# A helical minibinder against a DUF2764 protein

We begin with a 65-residue helical minibinder and its target, a DUF2764 domain-containing protein from Spirochaetota.

Here is the target: MAYYYFLMAQLPAIIPSAKPSVNYQEYKELASRYLSRHDIKILDKLTLEPPRTGERTGSDVVDEWFERERSLRLNLAKLRGQKISRNVHITTGETEALALQVSVSQAARNAVSLENPLEAERQLLKLRLQWLEELRGNHFFDSEAVFIYGLTLLLRERGDRFTVEAGQDAYESIYTQILGEEA

And here is the starting design: NSNEEYREIKLFAEEIADILKNGTKEDIDEAIKVFKKLDEDLRKKLIKELRKLIPDFDERFGELQ

In silico complex, binder last:
Amino acid sequence: MAYYYFLMAQLPAIIPSAKPSVNYQEYKELASRYLSRHDIKILDKLTLEPPRTGERTGSDVVDEWFERERSLRLNLAKLRGQKISRNVHITTGETEALALQVSVSQAARNAVSLENPLEAERQLLKLRLQWLEELRGNHFFDSEAVFIYGLTLLLRERGDRFTVEAGQDAYESIYTQILGEEA
Amino acid sequence: NSNEEYREIKLFAEEIADILKNGTKEDIDEAIKVFKKLDEDLRKKLIKELRKLIPDFDERFGELQ
Repeated sequence: MAYYYFLMAQLPAIIPSAKPSVNYQEYKELASRYLSRHDIKILDKLTLEPPRTGERTGSDVVDEWFERERSLRLNLAKLRGQKISRNVHITTGETEALALQVSVSQAARNAVSLENPLEAERQLLKLRLQWLEELRGNHFFDSEAVFIYGLTLLLRERGDRFTVEAGQDAYESIYTQILGEEA
Repeated sequence: NSNEEYREIKLFAEEIADILKNGTKEDIDEAIKVFKKLDEDLRKKLIKELRKLIPDFDERFGELQ
């Protein structure tokens, strides 16, 4: 495990209520000045899409985060498939025993139960960010901390695009409705 | 409303596409099972979105059409 005290000490805090002052590409450029070749290769390949099951990134923390993401995406697909089939209303499932922790299946159910899919995406963004904080744990200055900071930036940049994408979807929906000629 | 329905279909297509590209055999089979339970109108809308997300969709997943 490598340690990057100087790099991590100079990074701006990522504050939930404020736009990050550094973007992911700027972060990669800065980090590349300090990281070993091994860690640069991991950082360069960071993405929000999990790799194929069984592929390892070289980071145990990133691999665990991707395992949670894979489970979440499968649960979302099953539940959204039921919802879209128009005869199934998704209700909030039964409460988990631990009030501070939500299982992946319950989180997916909660998100899909929302009528507004934009709010579902915002709720899921919060969950994904919480997972990164849990996995960071005591990683403050090591290579795992470097990768978690990078994933946090990618998630925040993804969240910043939700409003623009919702506007584009609304435009495309209206365009299809006008051309569709439905009574 | 129709805006939310369209975004819901897009989100579902994104979830299915990711599983088809990166899932285990079991996950892919389960996603295909979910897809095949949809009525024809929904499948057509989803295929339109899947073509945007998977450039070689017709070559790799033509049996879903």

Every structure and outcome here comes from prediction rather than measurement.

The binder lays its first helix along the target. In the middle, its Leu11, Phe12 and Ile19 form a hydrophobic stripe, with Phe12 settled against the target's Ala77, Arg80, Gly81 and Ile84. Alongside, binder acids form salt bridges with target bases: Glu8 with Arg80 and Lys83, Glu15 with Arg80, and Glu30, from the second helix, with Lys78. Each trial mutates the best binder so far, which we call the current lead.

## The first helix and its surroundings

Trial 1 changes lysine 33 to glutamate and aspartate 39 to serine, and the design is predicted to bind far worse. Neither position, in the second helix and the following loop, has a steady target contact beforehand, yet the variant cannot be placed reliably. The contacts do not explain this.

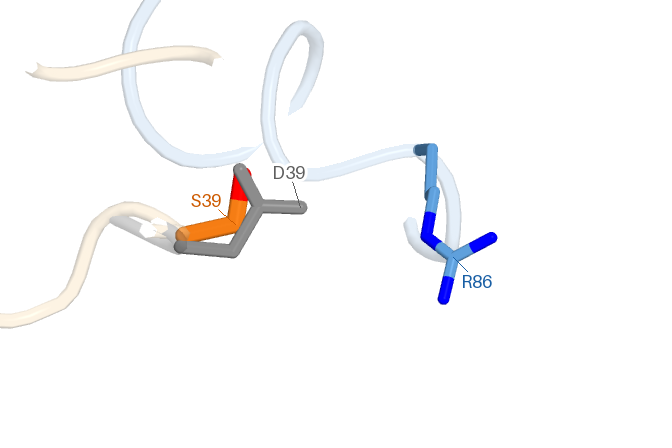
Aspartate 39 to serine near target Arg86, overlaid on the earlier pose, with the old side chain gray, the new one orange and the target's residues blue. Only one of the repeated predictions is pictured each time, with dashes for its possible hydrogen bonds; a bond that most other predictions lack is treated as absent in the text.

Trial 2 takes glutamate 8 to phenylalanine, leucine 11 to glutamate and glutamate 15 to phenylalanine: a large loss in predicted affinity. All three original side chains touch target Arg80. Aromatic rings cannot replace the glutamates' salt bridges, and the hydrophobic stripe acquires a charge, which together may explain why no dependable pose emerges.

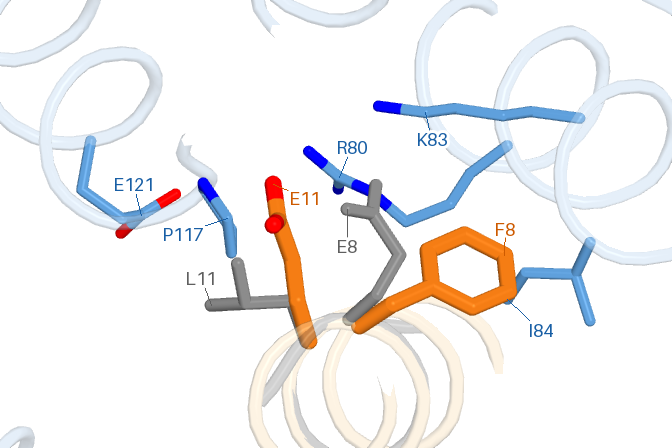
Glutamate 8 to phenylalanine and leucine 11 to glutamate, overlaid on the earlier pose, with target Arg80, Lys83, Ile84, Pro117 and Glu121.

In trial 3, with glutamate 14 to lysine and glutamine 65 to asparagine, the modelled interaction is reinforced. Neither position holds a steady contact before or after, but the pose shifts. Binder Leu11 now meets target Pro117, binder Ile19 meets target Arg73, and binder Glu30 meets target Leu74. The binder's Arg7 escapes a like charge, target Arg158, while losing its salt bridge to target Glu165. The benefit seems indirect, and both mutations enter the current lead.

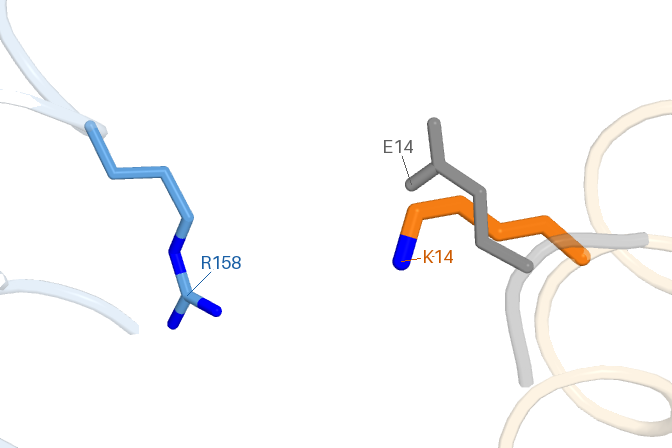
Glutamate 14 to lysine, shown with target Arg158.

Trial 4 changes arginine 7 to proline, glutamate 8 to phenylalanine and glutamate 15 to leucine, and the binder ends up with much weaker predicted binding. It has no convincing placement. Binder Arg7 had rested on target Pro117, and proline may distort the helix there, while the other mutations remove the acids facing target Arg80.

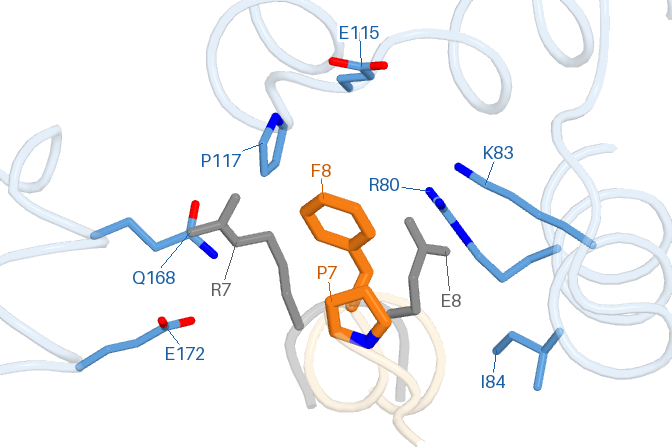
Glutamate 8 to phenylalanine and arginine 7 to proline, overlaid on the earlier pose, near target Arg80, Lys83, Ile84 and Pro117.

Trial 5, with phenylalanine 12 to leucine, glutamate 15 to isoleucine and glycine 23 to glutamine, shows a steep drop in computed affinity. The pose is uncertain. Leucine may cover the patch around target Gly81 less fully than a ring, and isoleucine cannot form a salt bridge with target Arg80. The binder's loop also loses a flexible glycine.

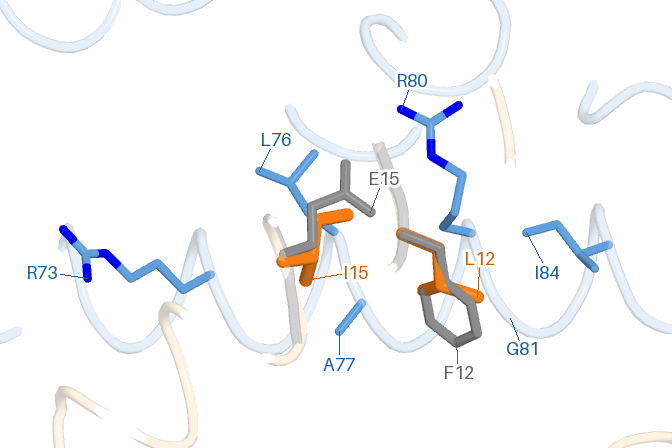
Glutamate 15 to isoleucine and phenylalanine 12 to leucine, overlaid on the earlier pose, with target Leu76, Ala77, Arg80, Gly81 and Ile84.

## Along the target helix, from Leu74 to Ile84

In trial 6, owing to glycine 23 to glutamate and leucine 42 to tyrosine, the predicted interaction is badly undermined. In the current lead, Gly23 grazes target Arg52, and Leu42, on the third helix, leans on target Ile84. A less flexible loop or a bulky ring could spoil that fit, but without a reliable pose we cannot say.

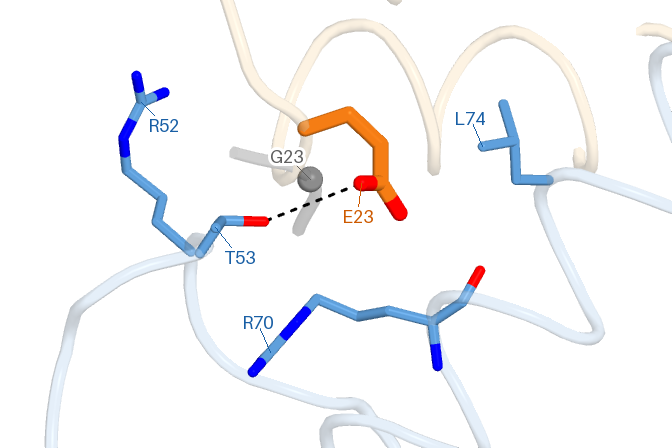
Glycine 23 to glutamate, with target Arg52, Thr53, Arg70 and Leu74.

As for trial 7, isoleucine 19 to methionine and glutamate 30 to lysine, the design is expected to bind far less well. Both original residues touch target Leu74, and the variant finds no clear position. Plausibly, the charge reversal turns the salt bridge with target Lys78 into repulsion, although flexible methionine may contribute too.

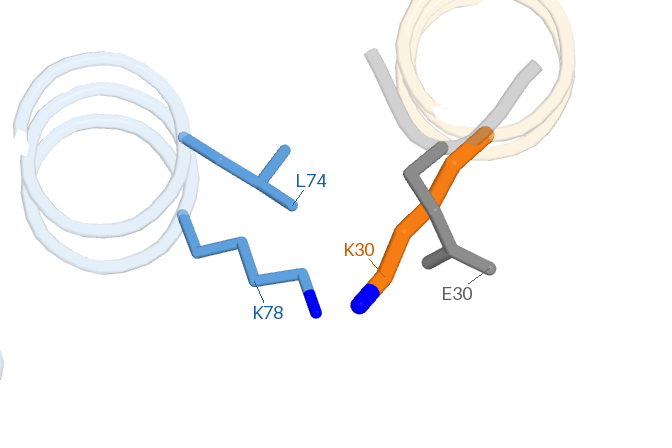
Glutamate 30 to lysine, overlaid on the earlier pose, beside target Leu74 and Lys78.

Trial 8 pairs glutamate 8 to tryptophan with valine 34 to alanine: a large loss in modelled affinity. Tryptophan offers no charge to target Arg80 and Lys83, and alanine shortens a second-helix side chain that lay against target Lys78. Either could account for the lack of a credible pose.

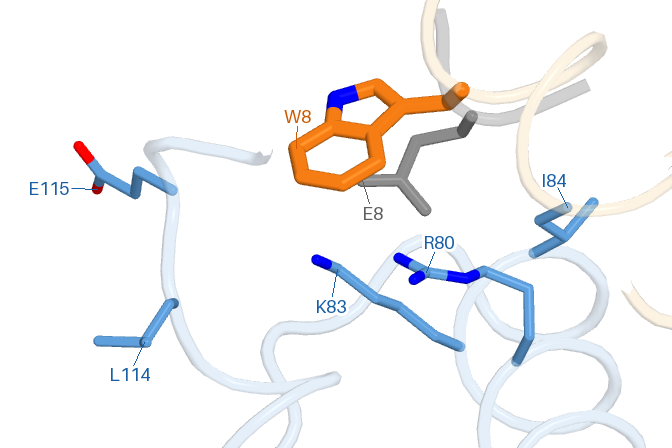
Glutamate 8 to tryptophan, overlaid on the earlier pose, near target Arg80, Lys83 and Ile84.

In trial 9, through lysine 33 to glutamate, leucine 42 to valine and arginine 60 to tryptophan, the predicted interaction is strengthened. The smaller valine still reaches target Ile84. Binder Arg60 had sat near target Arg52, so tryptophan may relieve repulsion, though it makes no steady contact itself. Nor does binder Glu33. Elsewhere, backbone hydrogen bonds appear from binder Leu20 to target Arg52 and from binder Asp39 to target Ser85, while binder Glu30 comes near a like charge, target Glu94.

We cannot apportion the credit, and all three mutations join the current lead. Since glutamate 33 is tolerated here, suspicion for trial 1 shifts toward serine 39.

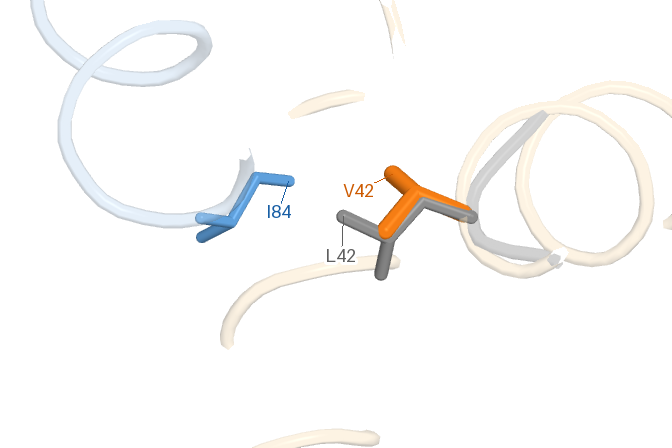
Leucine 42 to valine beside target Ile84, with the old binder overlaid on the new pose.

## The central ring and the flanking loops

Trial 10 changes glutamate 8 to aspartate, phenylalanine 12 to asparagine and asparagine 22 to tyrosine, and predicted binding ends up far worse. The binder sits differently. Its Tyr22 keeps the hydrogen bond to the backbone of target Pro50 and spreads against target Arg52, Arg70 and Arg73. But its shorter Asp8 loses the salt bridges, and its Asn12 retains only target Ile84. New contacts at the edge apparently do not repay losses at the centre.

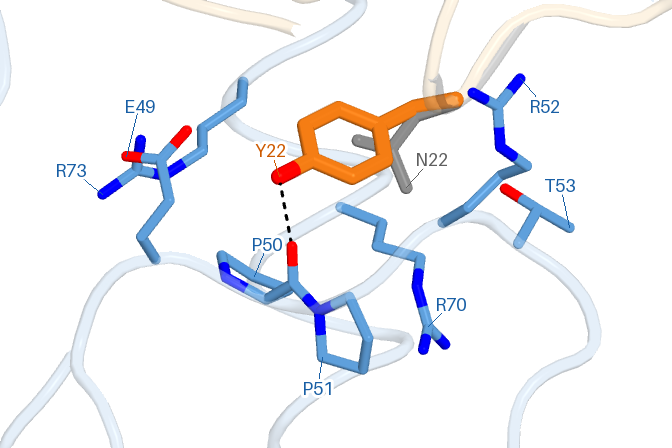
Asparagine 22 to tyrosine near target Pro50, Arg52, Thr53, Arg70 and Arg73, with the old binder overlaid on the new pose.

Trial 11, phenylalanine 12 to aspartate with aspartate 27 to valine, brings a sharp fall in predicted affinity. No trustworthy pose remains. Binder Asp27 only brushed target Arg70 and Leu74, so the likelier cause is putting a small, water-loving acid where the ring covered target Gly81 and Ile84.

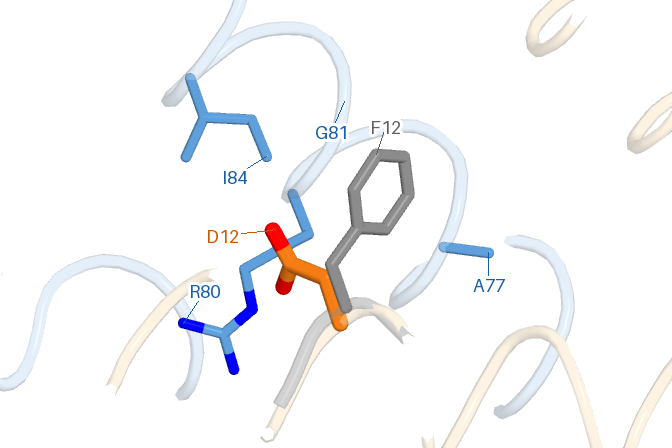
Phenylalanine 12 to aspartate, overlaid on the earlier pose, with target Ala77, Arg80, Gly81 and Ile84.

In trial 12, with threonine 24 to aspartate and leucine 38 to isoleucine, the computed interaction is greatly weakened. Both lie in loops. Binder residue 24 trades target Arg70 for Thr53, and binder Ile38 settles against target Gly81 and Ser85. The pose shifts, and the first helix picks up target Tyr175 and Leu179 while giving up contacts with target Arg73 and Pro117. That may be a poor exchange.

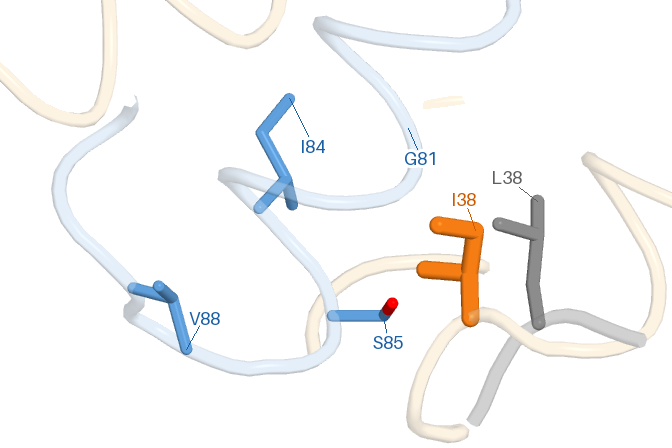
Leucine 38 to isoleucine, with target Gly81, Ile84, Ser85 and Val88.

As for trial 13, phenylalanine 12 to tyrosine and valine 34 to tyrosine, the binder is predicted to hold on far more weakly. One mutation adds a hydroxyl to the ring against target Gly81, and the other puts a large ring where valine met target Lys78 and Val88. Crowding is a reasonable guess, though the variant's placement is unresolved.

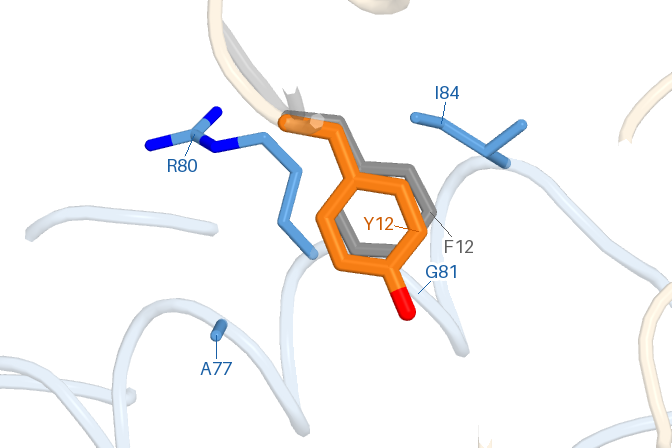
Phenylalanine 12 to tyrosine, with target Ala77, Arg80, Gly81 and Ile84.

## The charged positions of the first helix

Trial 14 takes glutamate 4 to phenylalanine and glutamate 15 to aspartate: a large loss in computed affinity. Binder residue 4, formerly near target Glu115, now just skims target Lys83. Binder Asp15 keeps glutamate's contacts, including the salt bridge to target Arg80. However, binder Glu8 loses its own bridge to that arginine, binder Arg7 leaves target Pro117, and binder Leu20 loses its hydrogen bond. Perhaps the shorter acid keeps its partner at its neighbours' expense.

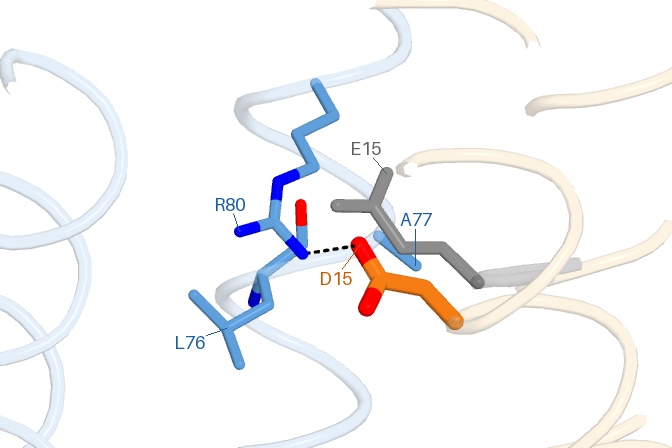
Glutamate 15 to aspartate, with target Leu76, Ala77 and Arg80.

In trial 15, due to arginine 7 to tyrosine, glutamate 15 to lysine and valine 34 to alanine, the modelled interaction is severely undermined. There is no firm pose to inspect. Lysine would face target Arg80 with a like charge, and the other mutations may disturb packing against target Pro117, Lys78 and Val88.

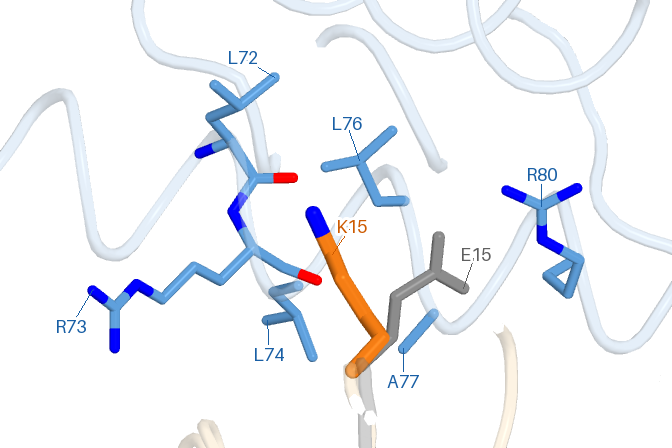
Glutamate 15 to lysine, overlaid on the earlier pose, near target Arg73, Leu76, Ala77 and Arg80.

Trial 16 changes glutamate 15 to aspartate and lysine 21 to alanine, and the design is expected to bind much worse. It cannot be positioned with any certainty. Binder Lys21 had only a glancing contact with target Arg52, so, together with trial 14, this suggests that position 15 needs glutamate's length as well as its charge.

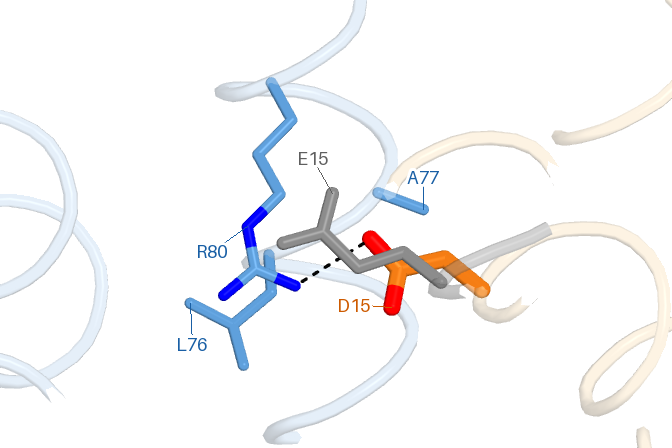
Glutamate 15 to aspartate, beside target Leu76, Ala77 and Arg80.

Trial 17, lysine 21 to aspartate with isoleucine 28 to tryptophan, gives a large drop in predicted affinity. Both positions had lightly touched target Arg52. The aspartate still does, while the tryptophan has no steady contact. Binder Arg7 leaves target Pro117, and binder Glu30 moves away from target Glu94. These small changes do not explain so large a drop.

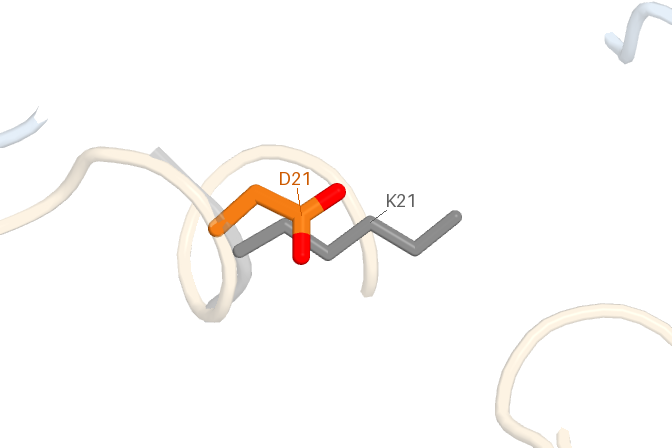
Lysine 21 to aspartate, with no target residue close enough to be drawn.

## What this target asks of a binder

The best design overall comes from trial 9, and it is predicted to bind far better than the start. It carries glutamate 14 to lysine, lysine 33 to glutamate, leucine 42 to valine, arginine 60 to tryptophan and glutamine 65 to asparagine.

Its sequence is: NSNEEYREIKLFAKEIADILKNGTKEDIDEAIEVFKKLDEDVRKKLIKELRKLIPDFDEWFGELN

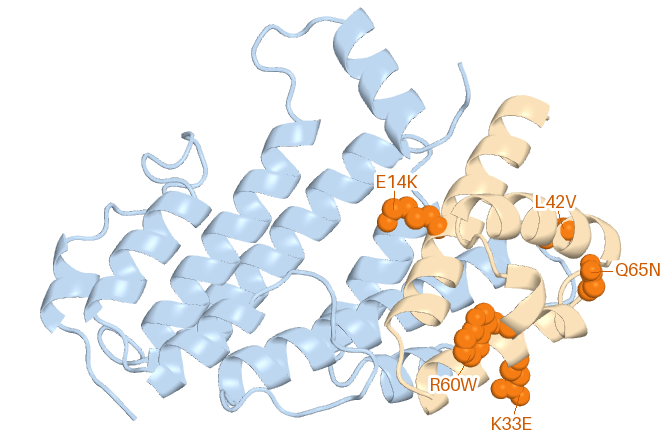
The whole final complex, with the target pale blue, the binder pale orange and the side chains that differ from the start as orange spheres.

Mutations always came in groups, so lessons about single positions are inferences. The predictions favor keeping the binder's first-helix face intact: phenylalanine at 12 against target Gly81 and Ile84, hydrophobic side chains at 11 and 19, and glutamates at 8 and 15 for target Arg80, with the former also reaching target Lys83. In support, they favor an acid at binder position 30 for target Lys78, valine at 34, and a modest aliphatic side chain at 42 for target Ile84.

They disfavor shortening, neutralizing or reversing the central acids, replacing the central ring even with tyrosine, and altering the binder's loops at 23, 24, 38 and 39. The predicted gains come from the periphery, through changes that preserve the core and may ease repulsion near the target's arginines.